Client: Which surface of the target does this nanobody cover? The target is a DUF7673 domain-containing protein from Xanthomonadaceae.

Target: MNEKTKAALERLLAVAGYDSGQSRRVTDFLLSWWNAESCGKFDPTDMWGLDGDIRVDVVTVLIFIASHQTYPDTLGYGREFERLVAEWRPHLVNKY

Starting nanobody: EVQLVESGGGLVQAGGSLRLSCVASGITSNFGRMAWYRQPPGNERDWVATIFTGMSIYADSVKGRFTVSRDNAKNTLYLQMNSLEPEDTATYYCWDGYNNIWGQGTLVTVSS

Folding the sequences together gives this model.
Amino acid sequence: MNEKTKAALERLLAVAGYDSGQSRRVTDFLLSWWNAESCGKFDPTDMWGLDGDIRVDVVTVLIFIASHQTYPDTLGYGREFERLVAEWRPHLVNKY
Amino acid sequence: EVQLVESGGGLVQAGGSLRLSCVASGITSNFGRMAWYRQPPGNERDWVATIFTGMSIYADSVKGRFTVSRDNAKNTLYLQMNSLEPEDTATYYCWDGYNNIWGQGTLVTVSS
Repeated sequence: MNEKTKAALERLLAVAGYDSGQSRRVTDFLLSWWNAESCGKFDPTDMWGLDGDIRVDVVTVLIFIASHQTYPDTLGYGREFERLVAEWRPHLVNKY
Repeated sequence: EVQLVESGGGLVQAGGSLRLSCVASGITSNFGRMAWYRQPPGNERDWVATIFTGMSIYADSVKGRFTVSRDNAKNTLYLQMNSLEPEDTATYYCWDGYNNIWGQGTLVTVSS
């Protein structure tokens, strides 16, 4: 993964760490990469609700996903993506 | 290379329990994200449960009845299935999310 793509992914992870409508949309994108069936799919029209620079970062990461068959935890982002699941998909976690 | 072998499937009466095992062999340097999926006869493969480093998540249909766990010393992923229903009948597949590797599956048949 080149430095441009890595920087784009890390900016998206930072956006997902806030509590905004853009944070939700970016999280939906990132989690759909990790496991769409368990954590939800991404609606491409959600990009209409993103600032232009964030939208470009989504496209940069999407191009990487399309050209590489690898997951974010394999790339070393497992902890960051687990945090997204805990924050944005708490209903999937067993509360017993 | 990493290989996954599921076992523990079989025929069980509704209301019964089974424990599935998935043994990982080969180079298994990371046991972060692993999961169970199932494919009912004639249907698409459905997600069942995922285990991460610090938590587990479940499909609504199995939540409260199924428990995913692992023993890192044995490189083994488990699925404890309780209160089984006929709709749980499927081939169950183990998946290693780190390496994107699938097992061959183990058949579970739940009779009424």

Consultant: It covers helices and loops around target W34, D73 and E82, out to the C-terminal tail, largely through CDR2. Numbering runs sequentially along each chain, without an antibody scheme. All structures and outcomes here are computed predictions, not assay results.

Client: Binder G54, in CDR2, hydrogen-bonds through its backbone to target E82. Would you expect G54→W to loosen the hold?

Consultant: No, the predicted hold tightens, and the substitution is carried forward. The tryptophan hydrogen-bonds to target E82 and lies against A86 and K95, probably covering surface that glycine leaves bare.

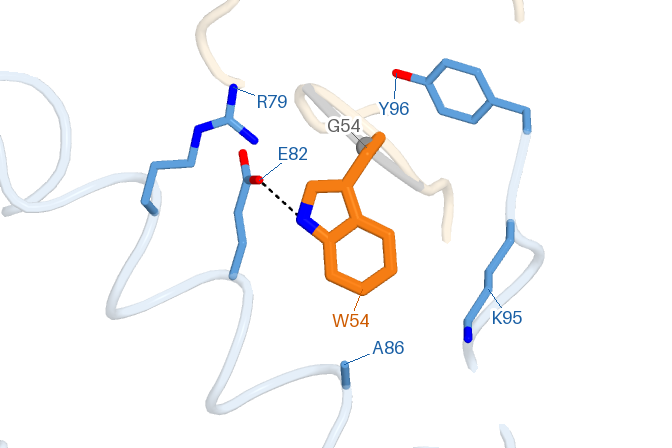
G54→W near target E82, A86 and K95, with the old side chain gray, the new one orange and target residues blue. Dashes in these pictures mark polar contacts in a single prediction; a bond that most other predictions lack is treated as absent in the text.

Client: Binder R33, in CDR1, forms a salt bridge with target D73, rests on W34, and hydrogen-bonds to N35 and the W34 backbone. What affinity change is expected for R33→Q?

Consultant: A large predicted decrease, with no reliable binding pose. Shorter, neutral glutamine presumably cannot replace the salt bridge.

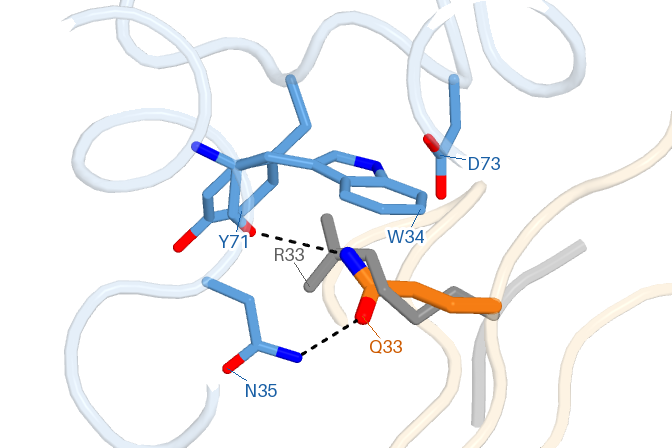
R33→Q beside target W34, N35 and D73.

Client: Binder M55, in CDR2, nestles among target E82, V85, A86 and V93. Does M55→N improve complementarity?

Consultant: No, modelled binding worsens sharply, and the nanobody's placement becomes uncertain. A short polar amide probably suits this mostly nonpolar patch poorly.

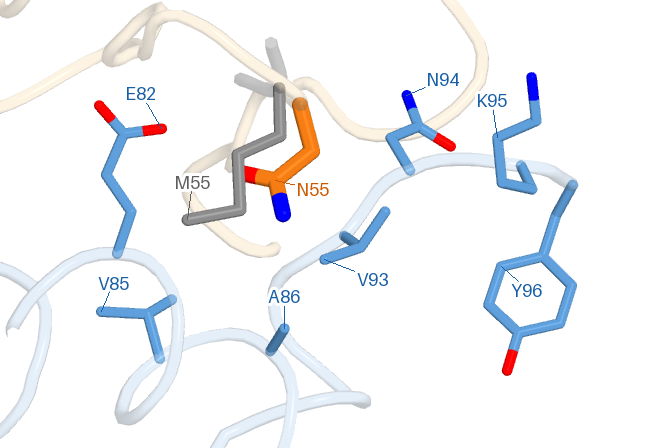
M55→N among target E82, V85, A86 and V93.

Client: Evaluate M55→E, at that same patch: better binder, worse or equivalent?

Consultant: Predicted to be far worse, without a dependable pose. It would likely bury a negative charge beside target E82.

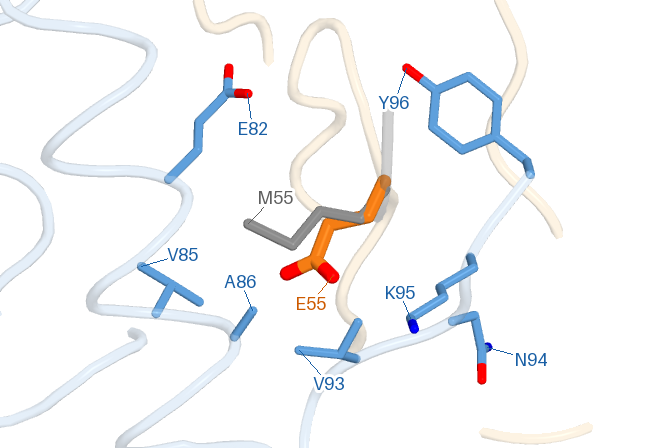
M55→E, laid onto the earlier design's pose, near target E82, V85 and V93.

Client: If M55→D were built, would it beat the best design so far?

Consultant: Probably not; it is expected to fall far short. No convincing pose emerges, and aspartate plausibly combines glutamate's charge problem with less reach.

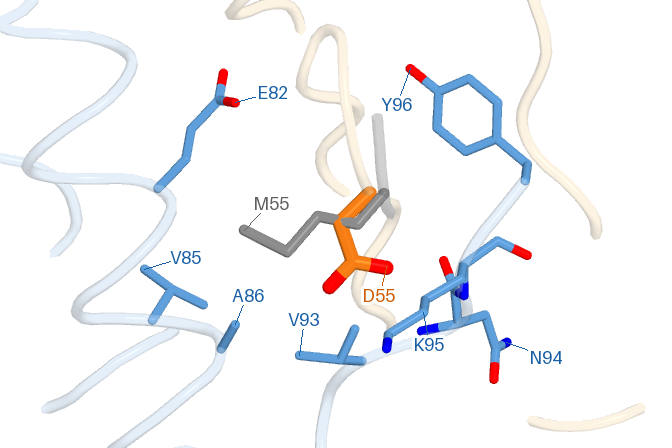
M55→D, overlaid on the earlier pose, near target E82, V85 and V93.

Client: Would R33→Q with M55→F disrupt binding? They replace the binder's partners for target D73 and the V85 patch.

Consultant: Yes, predicted binding is severely disrupted, leaving no trustworthy pose. R33→Q is very damaging alone, so this variant says little about phenylalanine.

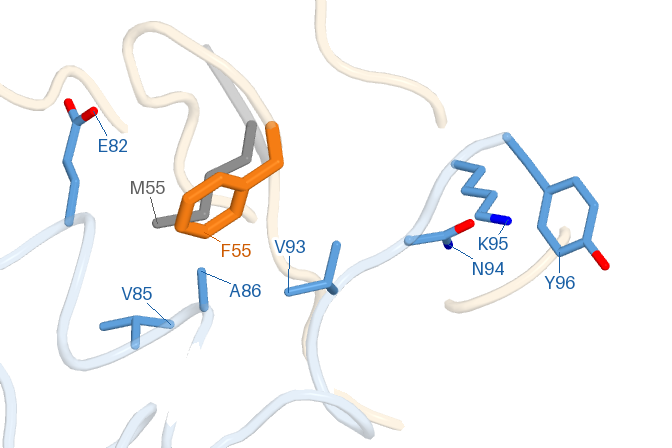
M55→F near target E82, V85, A86 and V93.

Client: Binder Y58, in CDR2, leans on target N94. Would Y58→E loosen the hold?

Consultant: Yes, the computed hold loosens greatly, and the pose is unresolved. Lost aromatic packing or the added charge could be responsible; that contact alone hardly explains so large a drop.

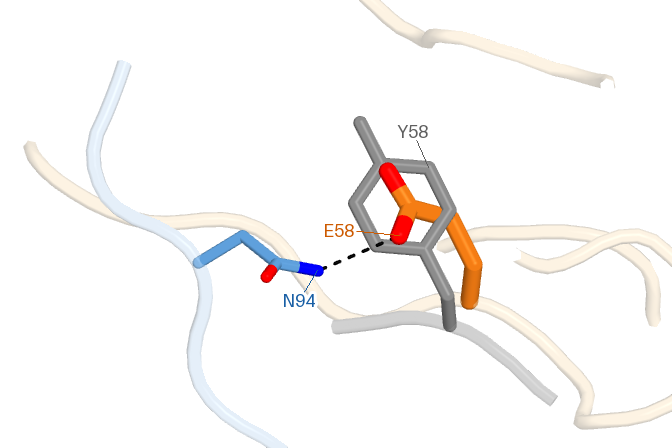
Y58→E beside target N94.

Client: Binder S56 hydrogen-bonds to the target's N94 backbone and touches Y96. Binder Y98, in CDR3, contacts target D73 and T74. How should S56→Q with Y98→R change affinity?

Consultant: No predicted change to speak of, so neither is kept. Binder Q56 only grazes target L92 and V93, and binder R98 brushes D73 and T74. The lost contacts seem dispensable in this setting.

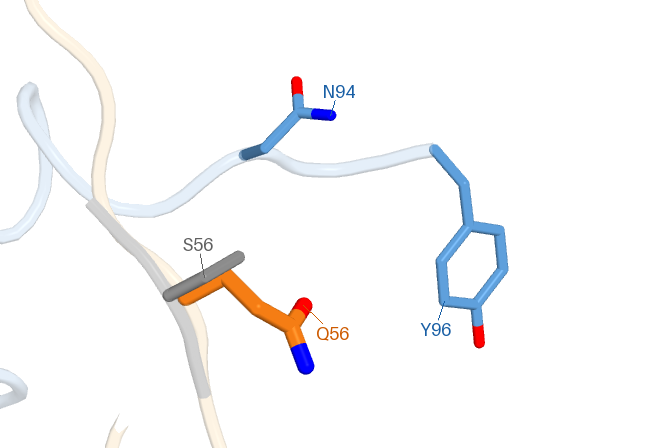
S56→Q beside target N94 and Y96.

Client: Binder I51 touches target Y96, while binder W54 meets target E82, A86 and K95. Does I51→M with W54→H improve the fit?

Consultant: No, modelled binding is about the same, and the pair is dropped. Methionine makes no lasting contact, but histidine packs against and hydrogen-bonds to target E82, which may offset the losses.

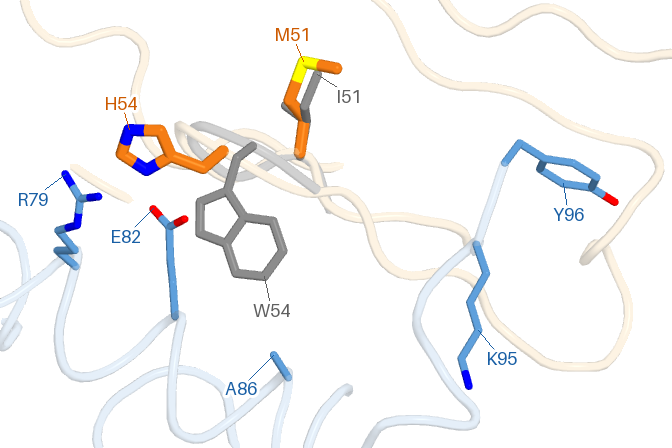
I51→M and W54→H near target E82, A86, K95 and Y96.

Client: How does M55→K rate, replacing the methionine against target E82, V85, A86 and V93: better, worse or equivalent?

Consultant: Far worse in the prediction, with no settled pose. Despite nearby target E82, this patch appears to reject either charge.

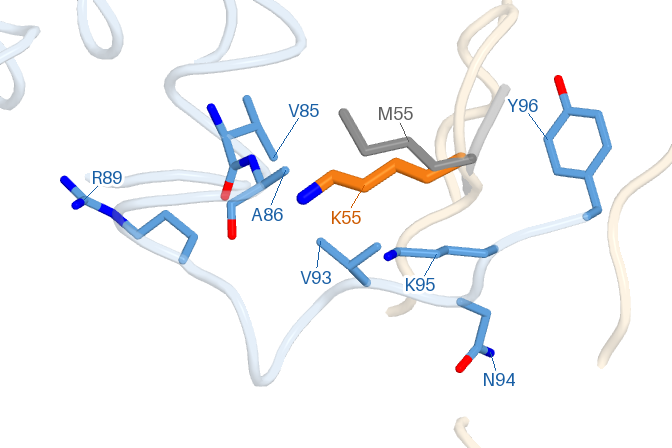
M55→K, laid onto the earlier pose, near target V85, R89 and V93.

Client: R33→W replaces the arginine that engages target W34, N35 and D73. Would it beat the best design so far?

Consultant: Probably not; computed binding falls far short, and no pose is credible. Bulk apparently cannot stand in for arginine's charge and hydrogen bonds.

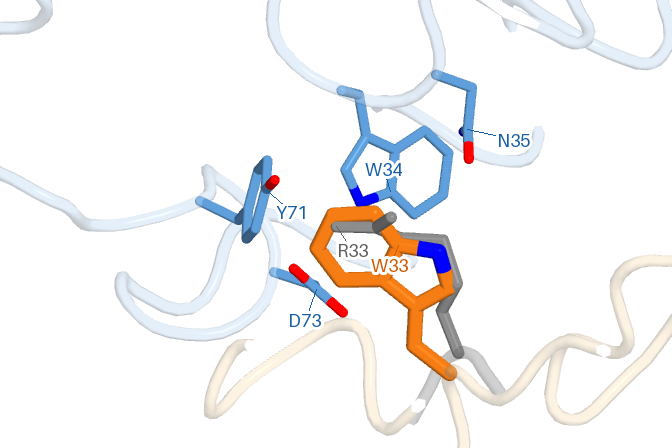
R33→W, overlaid on the earlier pose, near target W34, N35 and D73.

Client: Binder Y98 lies against target D73 and T74, with a backbone hydrogen bond to the latter. Would Y98→I disrupt binding?

Consultant: No, predicted binding looks undisturbed, though the substitution is not kept. Isoleucine touches only target D73, suggesting that the tyrosine ring contributes little.

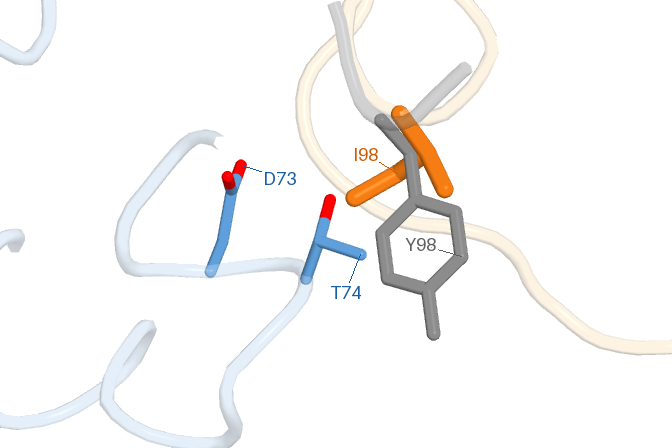
Y98→I beside target D73 and T74.

Client: Binder S56 engages target N94 and Y96, and binder G97 skims target Y71. Would S56→R with G97→D weaken the grip?

Consultant: Yes, the modelled grip is far weaker, with no clear pose. Arginine might crowd the target's tail, or aspartate might repel target D73, but their effects cannot be separated.

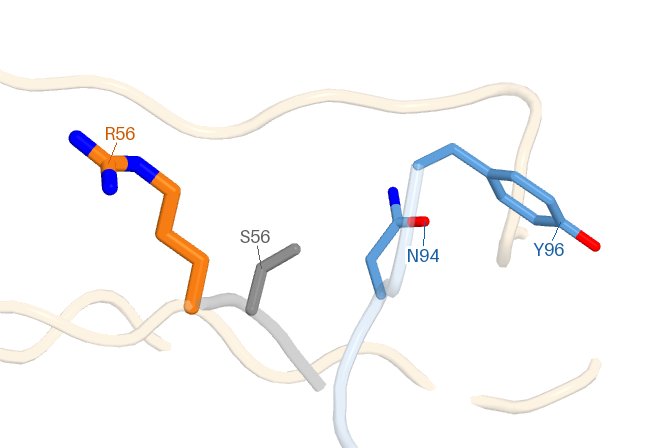
S56→R beside target N94 and Y96.

Client: Binder F52, in CDR2, sits against target W34, E82 and V85. What affinity change is expected from F52→G together with S56→V, at the serine facing target N94 and Y96?

Consultant: A large predicted increase, making this the best design so far. Binder G52 hydrogen-bonds through its backbone to target Y96. Binder V56 rests on that tyrosine and keeps the backbone pairing with target N94, while binder M55 now reaches target W34. Removing the ring may let CDR2 settle against the tail, though neither substitution can be credited alone.

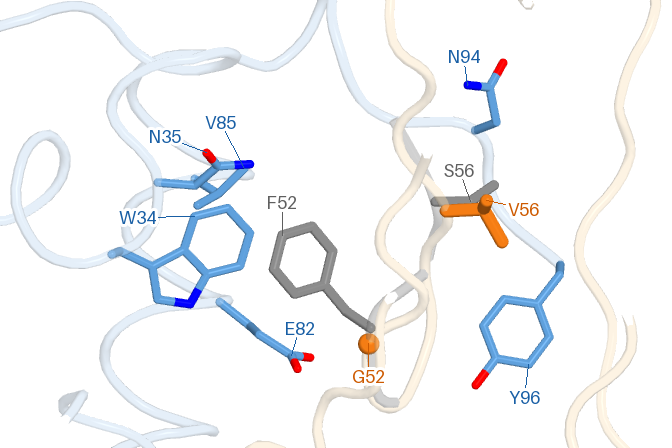
F52→G and S56→V near target W34, E82, N94 and Y96.

Client: Binder I51 and G52 both now contact target Y96. Does I51→T with G52→L improve complementarity?

Consultant: No, computed binding worsens greatly, and the pose shifts. Threonine has no stable contact, while leucine lies on target W34 and E82. Both positions lose target Y96, and binder M55 loses target W34. Renewed bulk at 52 may be the cause, but the threonine could also matter.

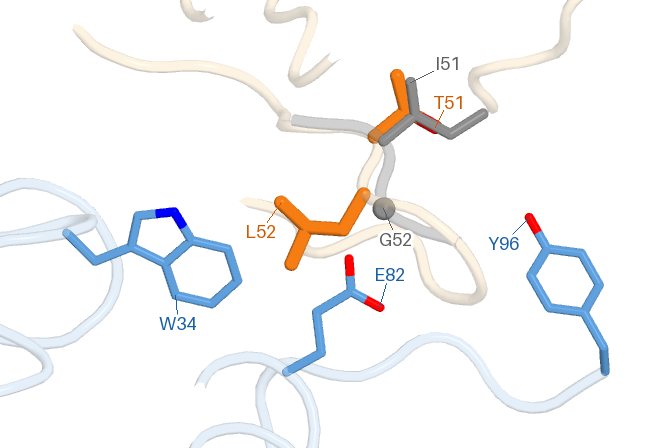
I51→T and G52→L near target W34, E82 and Y96.

Client: Binder W54 now covers target A86 and V93 and hydrogen-bonds to E82 and Y96. Is W54→H alone better, worse or equivalent?

Consultant: A far worse binder, by prediction. Histidine makes just a backbone hydrogen bond to target E82, and binder T53 loses contacts with that glutamate. Histidine is tolerated alongside I51→M in the earlier variant, so the larger ring may matter more in the remodelled loop.

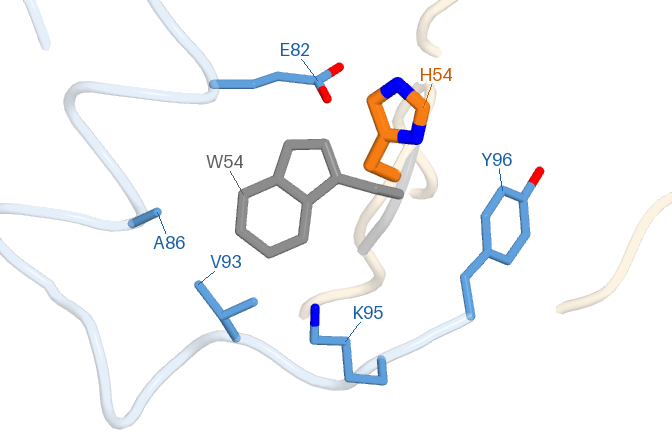
W54→H near target E82, A86, V93 and Y96.

Client: Binder M55 now touches target W34, E82, V85 and V93. If built, would M55→F alone beat the best design so far?

Consultant: Most likely, yes: predicted binding improves, and the substitution is kept. Phenylalanine touches the same residues, probably filling the nonpolar space more fully. Binder T50, W54 and I57 gain packing against target W34, K95 and V93 respectively, although binder W54 loses its hydrogen bond to target E82.

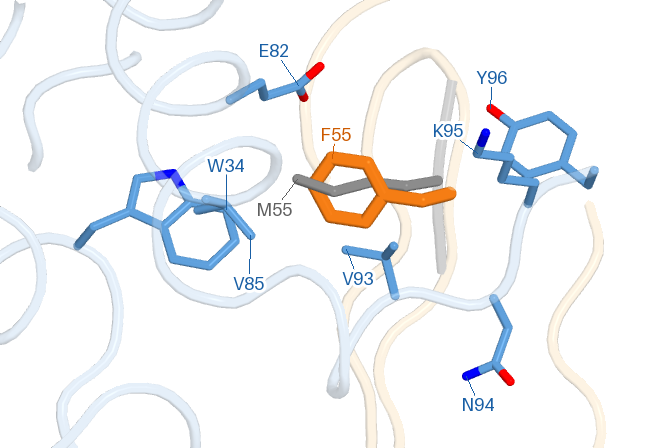
M55→F among target W34, E82, V85 and V93.

Client: Which design comes out best overall?

Consultant: The one carrying F52→G, G54→W, M55→F and S56→V. It is predicted to bind far better than the start, with a confidently modelled interface.

Final nanobody: EVQLVESGGGLVQAGGSLRLSCVASGITSNFGRMAWYRQPPGNERDWVATIGTWFVIYADSVKGRFTVSRDNAKNTLYLQMNSLEPEDTATYYCWDGYNNIWGQGTLVTVSS

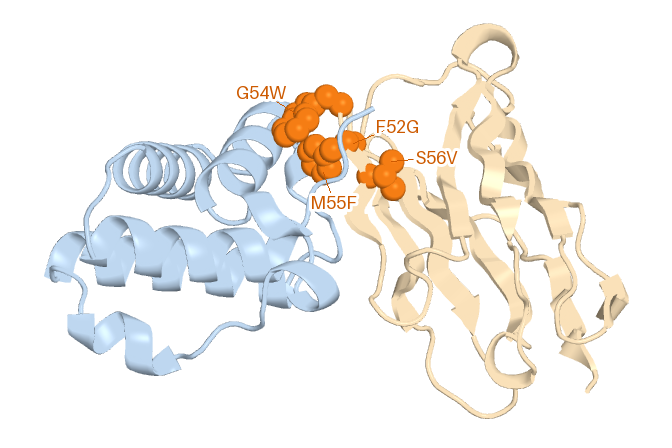
The whole final complex, with the target pale blue, the binder pale orange and side chains that differ from the start as orange spheres.

Client: So what does this target want from a binder?

Consultant: The predictions favor arginine at binder position 33, pairing with target D73, and a largely hydrophobic CDR2. That means tryptophan at 54 over target A86 and V93, and a nonpolar side chain at 55, preferably phenylalanine, against target W34, V85 and V93. Glycine at 52 and valine at 56 are favored as a pair, with backbone hydrogen bonds to target Y96 and N94, while binder T53 holds target E82. Binder position 98 seems tolerant.

They argue against glutamine or tryptophan at binder position 33, asparagine or a charge at 55, glutamate at 58, and histidine at 54 in the remodelled loop. The combinations S56→R with G97→D and I51→T with G52→L are also disfavored.